Side-chain preferences of an antibody against an Omegavirus minor tail protein

The starting design is an antibody Fv modelled against a minor tail protein from an unclassified Omegavirus, where it sits mainly on surface loops. All structures and binding outcomes here are computed predictions, without experimental support.

Target sequence: MYAKFREAVLKAEVNWLTDTIRVAAIDTDDYTVNLNTHQYLGDIPSGAIVGISVNLADKSVTNGYAKAGTATLPAVTGDEFEAVVVFQHTGSSATSRLIAYVTSDMYESVTPNGSDALVIWHPNGIFRL

Starting design: VH: QVQLVQSGAEVKKPGASVKVSCKAFGYTFINSIIHWVRQAPGQGLEWVGWIYPLNGVTNYAQKFQGRVTMTRDTSISTAYMELSRLRSDDTAVYYCARINPDLNAFDIWGQGTMVTVSS VL: DIQMTQSPSSVSASVGDRVTIACRASESIRDELNWYQQRPGKAPQLLIYAASTLHSGVPSRFSGSGSGTDFTLTINSLQPEDFATYYCQQDYSESSTFGGGTKLEIK

Predicted structure:
Amino acid sequence: MYAKFREAVLKAEVNWLTDTIRVAAIDTDDYTVNLNTHQYLGDIPSGAIVGISVNLADKSVTNGYAKAGTATLPAVTGDEFEAVVVFQHTGSSATSRLIAYVTSDMYESVTPNGSDALVIWHPNGIFRL
Amino acid sequence: QVQLVQSGAEVKKPGASVKVSCKAFGYTFINSIIHWVRQAPGQGLEWVGWIYPLNGVTNYAQKFQGRVTMTRDTSISTAYMELSRLRSDDTAVYYCARINPDLNAFDIWGQGTMVTVSS
Amino acid sequence: DIQMTQSPSSVSASVGDRVTIACRASESIRDELNWYQQRPGKAPQLLIYAASTLHSGVPSRFSGSGSGTDFTLTINSLQPEDFATYYCQQDYSESSTFGGGTKLEIK
Repeated sequence: MYAKFREAVLKAEVNWLTDTIRVAAIDTDDYTVNLNTHQYLGDIPSGAIVGISVNLADKSVTNGYAKAGTATLPAVTGDEFEAVVVFQHTGSSATSRLIAYVTSDMYESVTPNGSDALVIWHPNGIFRL
Repeated sequence: QVQLVQSGAEVKKPGASVKVSCKAFGYTFINSIIHWVRQAPGQGLEWVGWIYPLNGVTNYAQKFQGRVTMTRDTSISTAYMELSRLRSDDTAVYYCARINPDLNAFDIWGQGTMVTVSS
Repeated sequence: DIQMTQSPSSVSASVGDRVTIACRASESIRDELNWYQQRPGKAPQLLIYAASTLHSGVPSRFSGSGSGTDFTLTINSLQPEDFATYYCQQDYSESSTFGGGTKLEIK
């Protein structure tokens, strides 16, 4: 998880259940994550983002885990993606807050129609606080 | 009822400034970016800029850099746009609109504020 | 800034006609294209977001398509209330931009 997200939680600036939470597919050749300093979606080069979901469905919180339904990333562009970023969407990359950087060992992805990607989370959840 | 209510029409001389207000009702003001868009008589829509009410961060169209200032007062859920050094081609209706983060679109617009700049 | 080129600038049509309006972006905006309707003397109203998704309460005779740089708004079986000006708008970049508008007039 991004350190700046942990700070935002302590300030009550993110509500997992009621905020718009989206997922960006990341080409890791074009983005080097810094969990300590990166804070906003604008800290990720736009060329590294190959797809973005709508608001995650079926969001819940259980035992400190943040959970949601399968994410759908329509019309994924570019090469394969190796990670996803969970973020709070505000309407601008300059103010949309990064939540979690999730590597491909922590989720499954499939492309059933050759264009749209599905990101299927671990049964326990996406991340734990 | 979710709505944006703007201040009334203004008549100004060239060289003056105008400040238009936009008061939000029925949603959490700090959670959505407010955009300002203008429309000269008989013309299309022109983006002016946006403000994020939580922290006051702004982004202005290059055409308006140095002449526009966007502010907000979160205690009264109100955004402001101030345009200085007015000239006759600033005559337009000025709209505020919120971004709906679920849609990534302007789902709620203010009624518009007519600003007339004439000598 | 991303330029949005909208065509035609005006179209004259009759009730019951099918009308298409085109919007082209100067670079790829993926599906981050919105359509607005503006009736005379009124603020714009959202019709379609994410290129093809109808906003709540918008009649099914409206549809949107496209991705990348080329987008289309289609109105099937025009109704009297559809005579208005239509704008596309990109929300891909931090500096939003609108198309020049298409005025739909009754013939």

Numbering is sequential along each chain, and antibody residues are marked heavy or light. Heavy I33, W50, Y52, I99, P101 and N104 gather around the target's H89 to T95 loop, to which light E94 also hydrogen bonds. Heavy D102 reaches target T20, R22 and N55, and light R30 meets the backbone of target I49. Each step modifies the best design so far, called the baseline.

The takeaway for the first step, heavy P101G, is that predicted binding deteriorates. This CDR-H3 proline rests against target T20, H89 and T90, and its backbone bonds to R22. The variant has no reliable pose, so lost packing and added flexibility are only plausible causes.

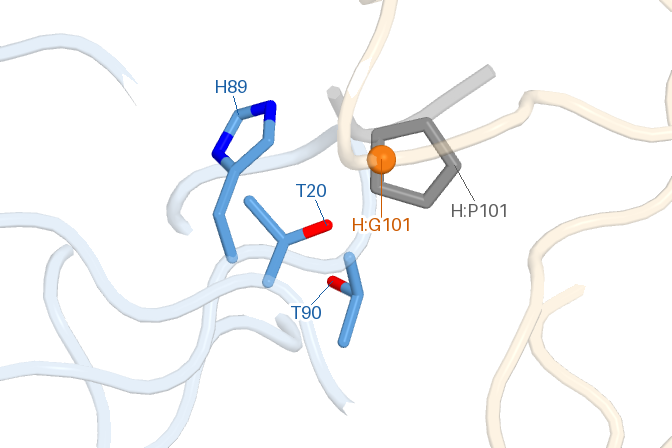
Heavy P101G beside target T20, H89 and T90, with the old side chain gray, the new one orange and the target blue. Here and below, any dashes link polar atoms that lie close in one sampled model; the text counts only contacts that most of the models share.

Owing to heavy Y52I and N104T, the complex is predicted to weaken. The tyrosine lies against target T90 and T95, and the asparagine hydrogen bonds to H89. Their branched replacements may reach these partners poorly, but the variant cannot be placed with confidence.

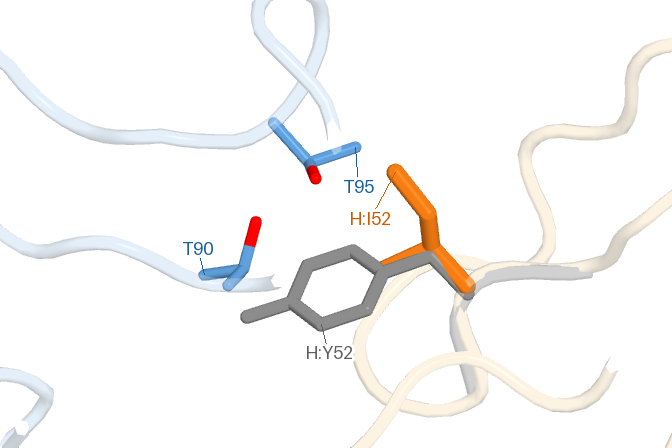
Heavy Y52I, laid onto the earlier pose, near target T90 and T95.

With heavy Y52F and light E32D, predicted binding deteriorates versus the baseline. The ring facing target T90 and T95 loses its hydroxyl, while an acid with no steady contact is shortened. No dependable pose emerges to show which matters.

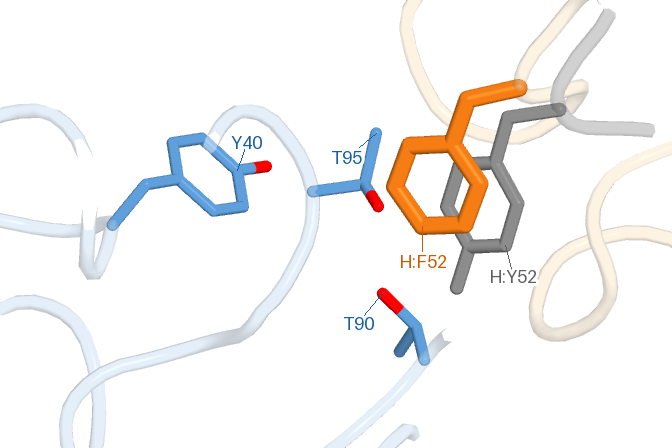
Heavy Y52F with target Y40, T90 and T95.

For heavy N104W, the takeaway is poorer predicted binding. A bulky indole replaces the small amide that bonds to target H89. Crowding is a reasonable inference, although the variant's placement is uncertain.

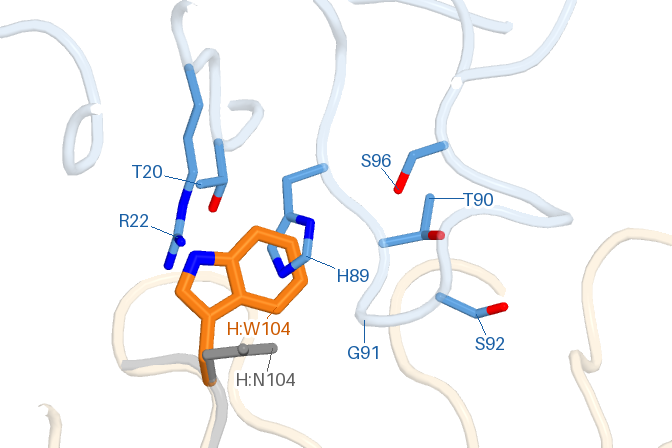
Heavy N104W, laid onto the earlier pose, among target residues including T20, R22 and H89.

Owing to heavy I33H, the modelled complex weakens. The CDR-H1 isoleucine fits against target G91 and S92. A polar ring may suit this close approach less well, though no trustworthy pose confirms it.

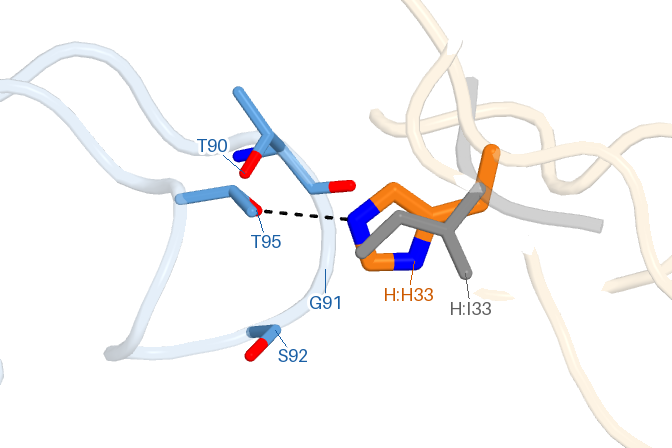
Heavy I33H facing target T90, G91, S92 and T95.

Light R30W with light E94D lowers predicted binding relative to the baseline, still the starting design. Tryptophan replaces the arginine that bonds to the backbone of target I49, and aspartate shortens the acid that engages S92 and S93. The pose is unresolved, and this step alone cannot separate the changes.

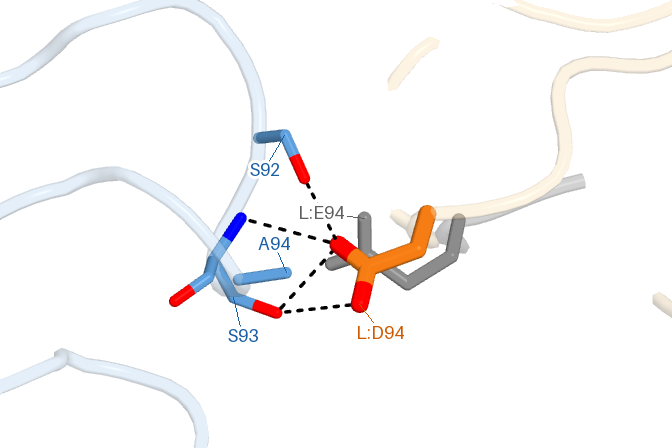
Light E94D, from the paired change, beside target S92, S93 and A94.

The takeaway for light E94D alone is that predicted binding improves, and the change is carried forward. The CDR-L3 aspartate keeps the hydrogen bonds to target S92 and S93, perhaps holding them with less flexibility. Elsewhere, heavy P101 loses its contacts with target T20 and R22, and heavy D102 now bonds to target N55 through its own backbone. By comparison, light R30W appears to be the liability in the preceding step.

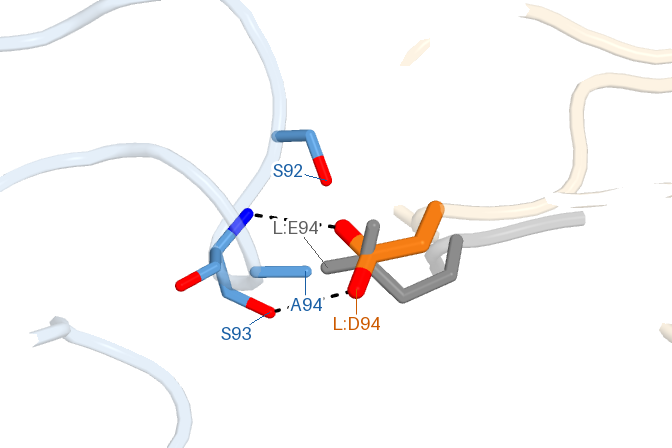
Light E94D alone beside target S92, S93 and A94.

Owing to light D31F, the predicted complex strengthens, and the baseline takes up the change. The CDR-L1 aspartate has no steady partner, whereas phenylalanine settles against target P74, a good nonpolar surface for a ring. Light E32 also gains a salt bridge with target R22, so both packing and charge pairing may contribute.

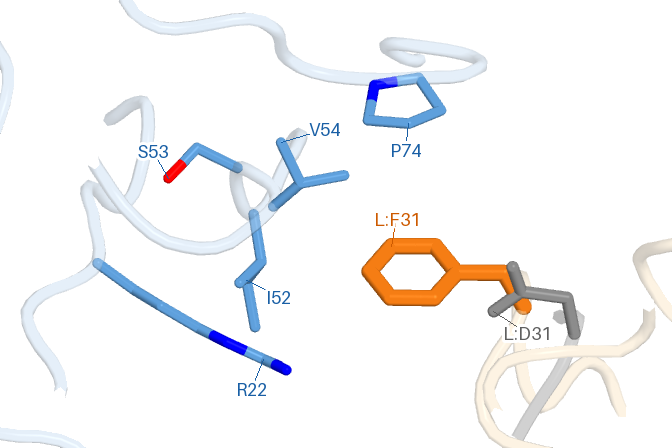
Light D31F among target R22, I52, S53, V54 and P74.

With heavy I99T, predicted binding holds steady versus the baseline, which is retained. Both side chains merely graze target T90 and G91, which probably leaves little to lose.

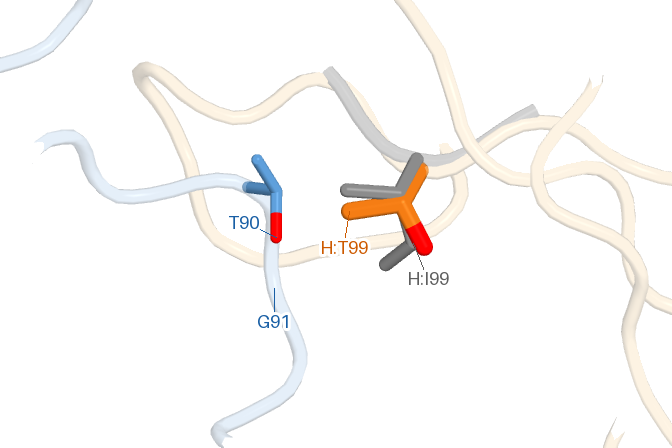
Heavy I99T near target T90 and G91.

For heavy L54F, the takeaway is essentially unchanged predicted binding, and leucine stays. Either CDR-H2 side chain leans on target E13, and the larger ring finds no further partner.

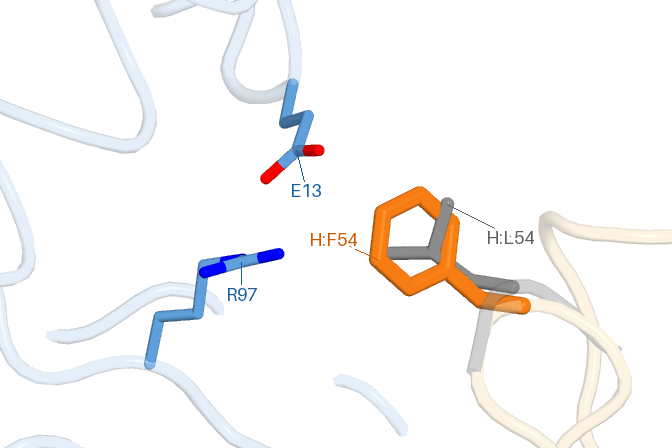
Heavy L54F with target E13 and R97.

Owing to heavy Y52Q and N55I, the complex is predicted to weaken greatly. The tyrosine covers target T95, the asparagine only brushes Y40, and their replacements yield no reliable pose. Every variant lacking heavy Y52 has fared worse, suggesting that tyrosine matters here, although another change always accompanies its loss.

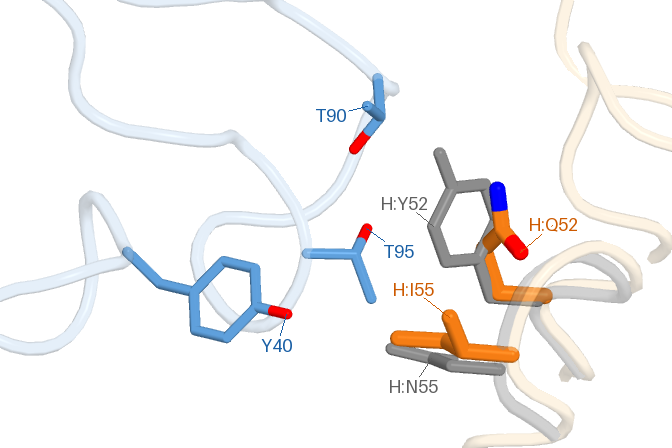
Heavy Y52Q and N55I with target Y40, T90 and T95.

Heavy N31K with light R30L improves predicted binding over the baseline, and both are carried forward. Where asparagine had no lasting contact, lysine forms a salt bridge with target D19 and a hydrogen bond to the backbone of E13. Light R30 only skims the region around target I49 in this baseline, and leucine likewise skims I52. Meanwhile, light F31 gains packing against target I52, heavy P101 regains T20, and heavy D102 returns to a side-chain bond with N55. The lysine's charge pairing is the likeliest explanation, but it is not tested alone.

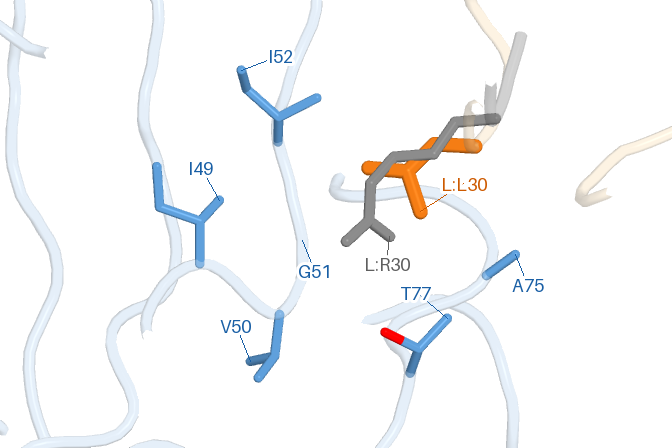
Light R30L near target I49 to I52, A75 and T77.

The takeaway for heavy I33H and L54H is that predicted binding deteriorates. Heavy H33 keeps target T90 and S92 but trades G91 for packing and a hydrogen bond at T95. Heavy H54 presses against target E13, which leucine only grazed in this baseline, while heavy K31 loses its bond to that residue's backbone. The new contacts apparently fail to repay the losses, consistent with the result for heavy I33H alone.

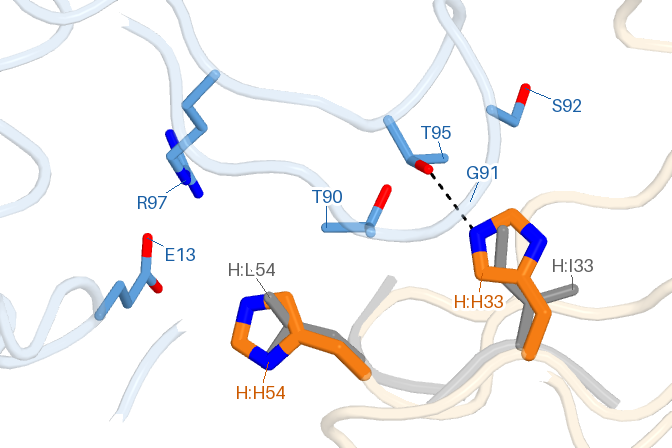
Heavy I33H and L54H with target E13, T90 to S92, T95 and R97.

After heavy I99Q and D102H, the modelled complex stays about as strong as before, and neither change is kept. Glutamine makes firmer contact with target G91. Histidine preserves the aspartate's hydrogen bonds to target T20 and N55 and packs against T20, as heavy P101 loses that contact. Hydrogen bonding therefore seems more important than negative charge at heavy position 102.

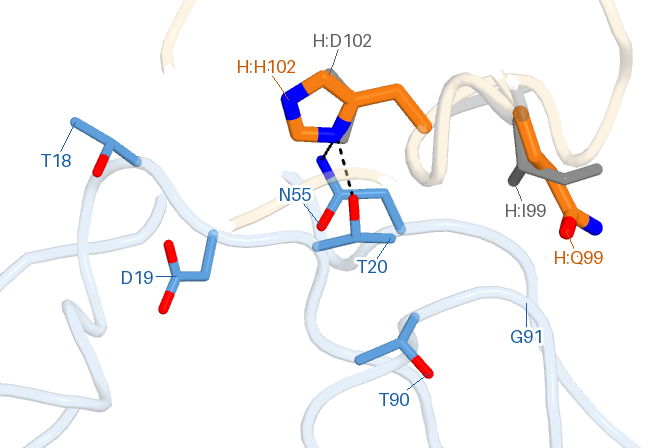
Heavy D102H and I99Q with target residues including T20, N55, T90 and G91.

With heavy I99L and light L30R, predicted binding improves over the baseline, and both are adopted. Leucine rests on target G91, which isoleucine scarcely reached, and the restored arginine bonds to the backbone of target I49. Leucine's different branching may fit the glycine surface better, and arginine offers a donor that leucine lacks; either could account for the gain.

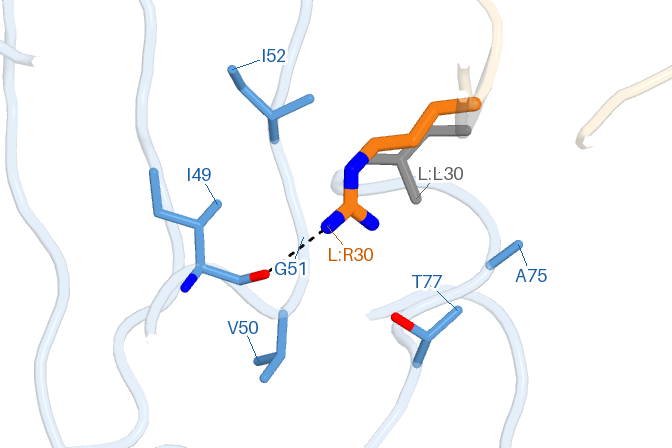
Light L30R near target I49 to I52, A75 and T77.

For heavy P101L and D102E, the takeaway is a large fall in predicted binding. Leucine keeps target H89 and T90, adding T20 packing and a backbone bond to N55. Glutamate, however, retains only the bond to target N55, giving up those to T20, and heavy I33 slips off T90. The longer acid, the loss of proline's constraint, or both may shift CDR-H3 out of register.

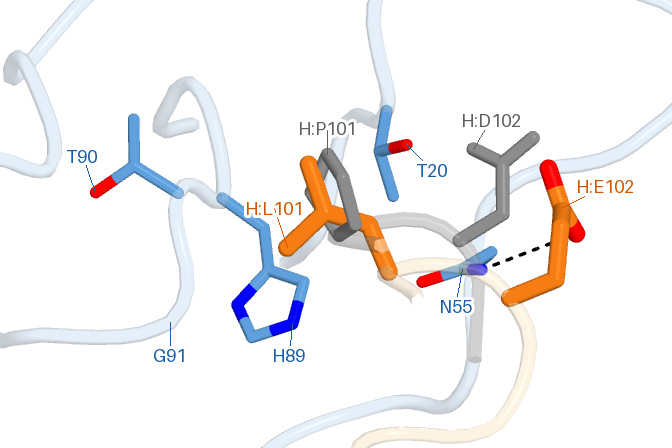
Heavy P101L and D102E with target T20, N55 and H89 to G91.

Following heavy W50S and P101N, the complex is expected to hold about as well as before, and the baseline stands. Serine forfeits the tryptophan's packing against target S92 and T95, while asparagine contacts T20 and T90 in place of proline's H89 and T90. Heavy I33 and L99 also lose packing, and light D94 loses its bond to target S92. The contacts do not explain why these losses are tolerated.

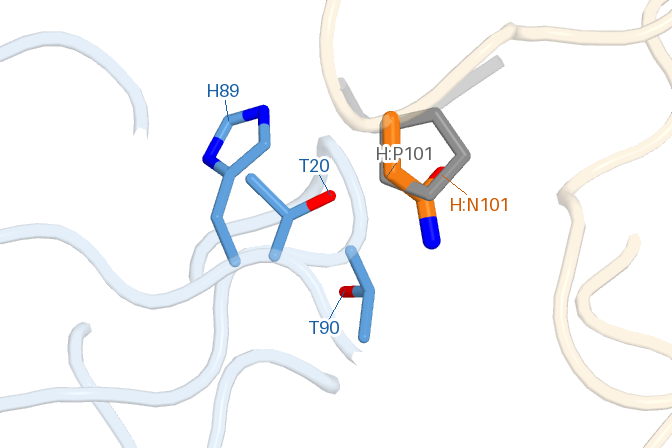
Heavy P101N beside target T20, H89 and T90.

The best design in the series carries heavy N31K and I99L with light D31F and E94D. Its interface is confidently modelled, and its predicted binding is far better than that of the start.

Final design: VH: QVQLVQSGAEVKKPGASVKVSCKAFGYTFIKSIIHWVRQAPGQGLEWVGWIYPLNGVTNYAQKFQGRVTMTRDTSISTAYMELSRLRSDDTAVYYCARLNPDLNAFDIWGQGTMVTVSS VL: DIQMTQSPSSVSASVGDRVTIACRASESIRFELNWYQQRPGKAPQLLIYAASTLHSGVPSRFSGSGSGTDFTLTINSLQPEDFATYYCQQDYSDSSTFGGGTKLEIK

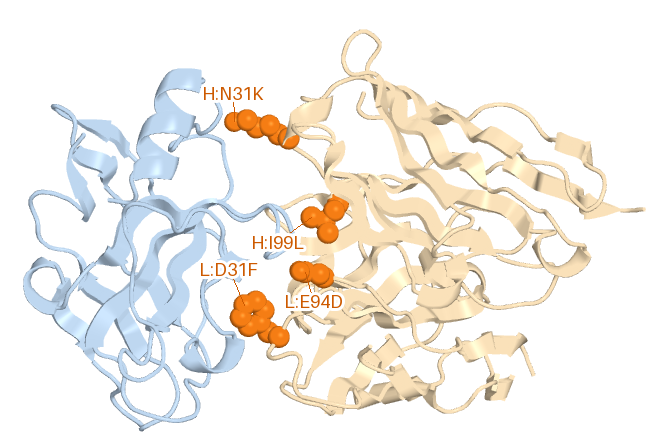
The whole final complex, with the target pale blue, the antibody pale orange and side chains that differ from the start as orange spheres.

The predictions favor a binder that fits closely around the target's H89 to T95 loop, with isoleucine at heavy 33, tyrosine at heavy 52, leucine at heavy 99 and a small amide at heavy 104. The clearest gains, each tested alone, come from a short acid at light 94 facing target S92 and S93 and an aromatic ring at light 31 against target P74. Paired changes also support lysine at heavy 31 near target D19, arginine at light 30 reaching the I49 backbone, and a residue at heavy 102 that hydrogen bonds to both T20 and N55. Heavy 54 accepts leucine or phenylalanine, and heavy 50 appears less demanding than its contacts suggest.

The predictions disfavor histidine at heavy 33, glycine at heavy 101, and tryptophan at heavy 104 and probably light 30. They also count against combining heavy P101L with D102E and, less directly, against replacing heavy Y52.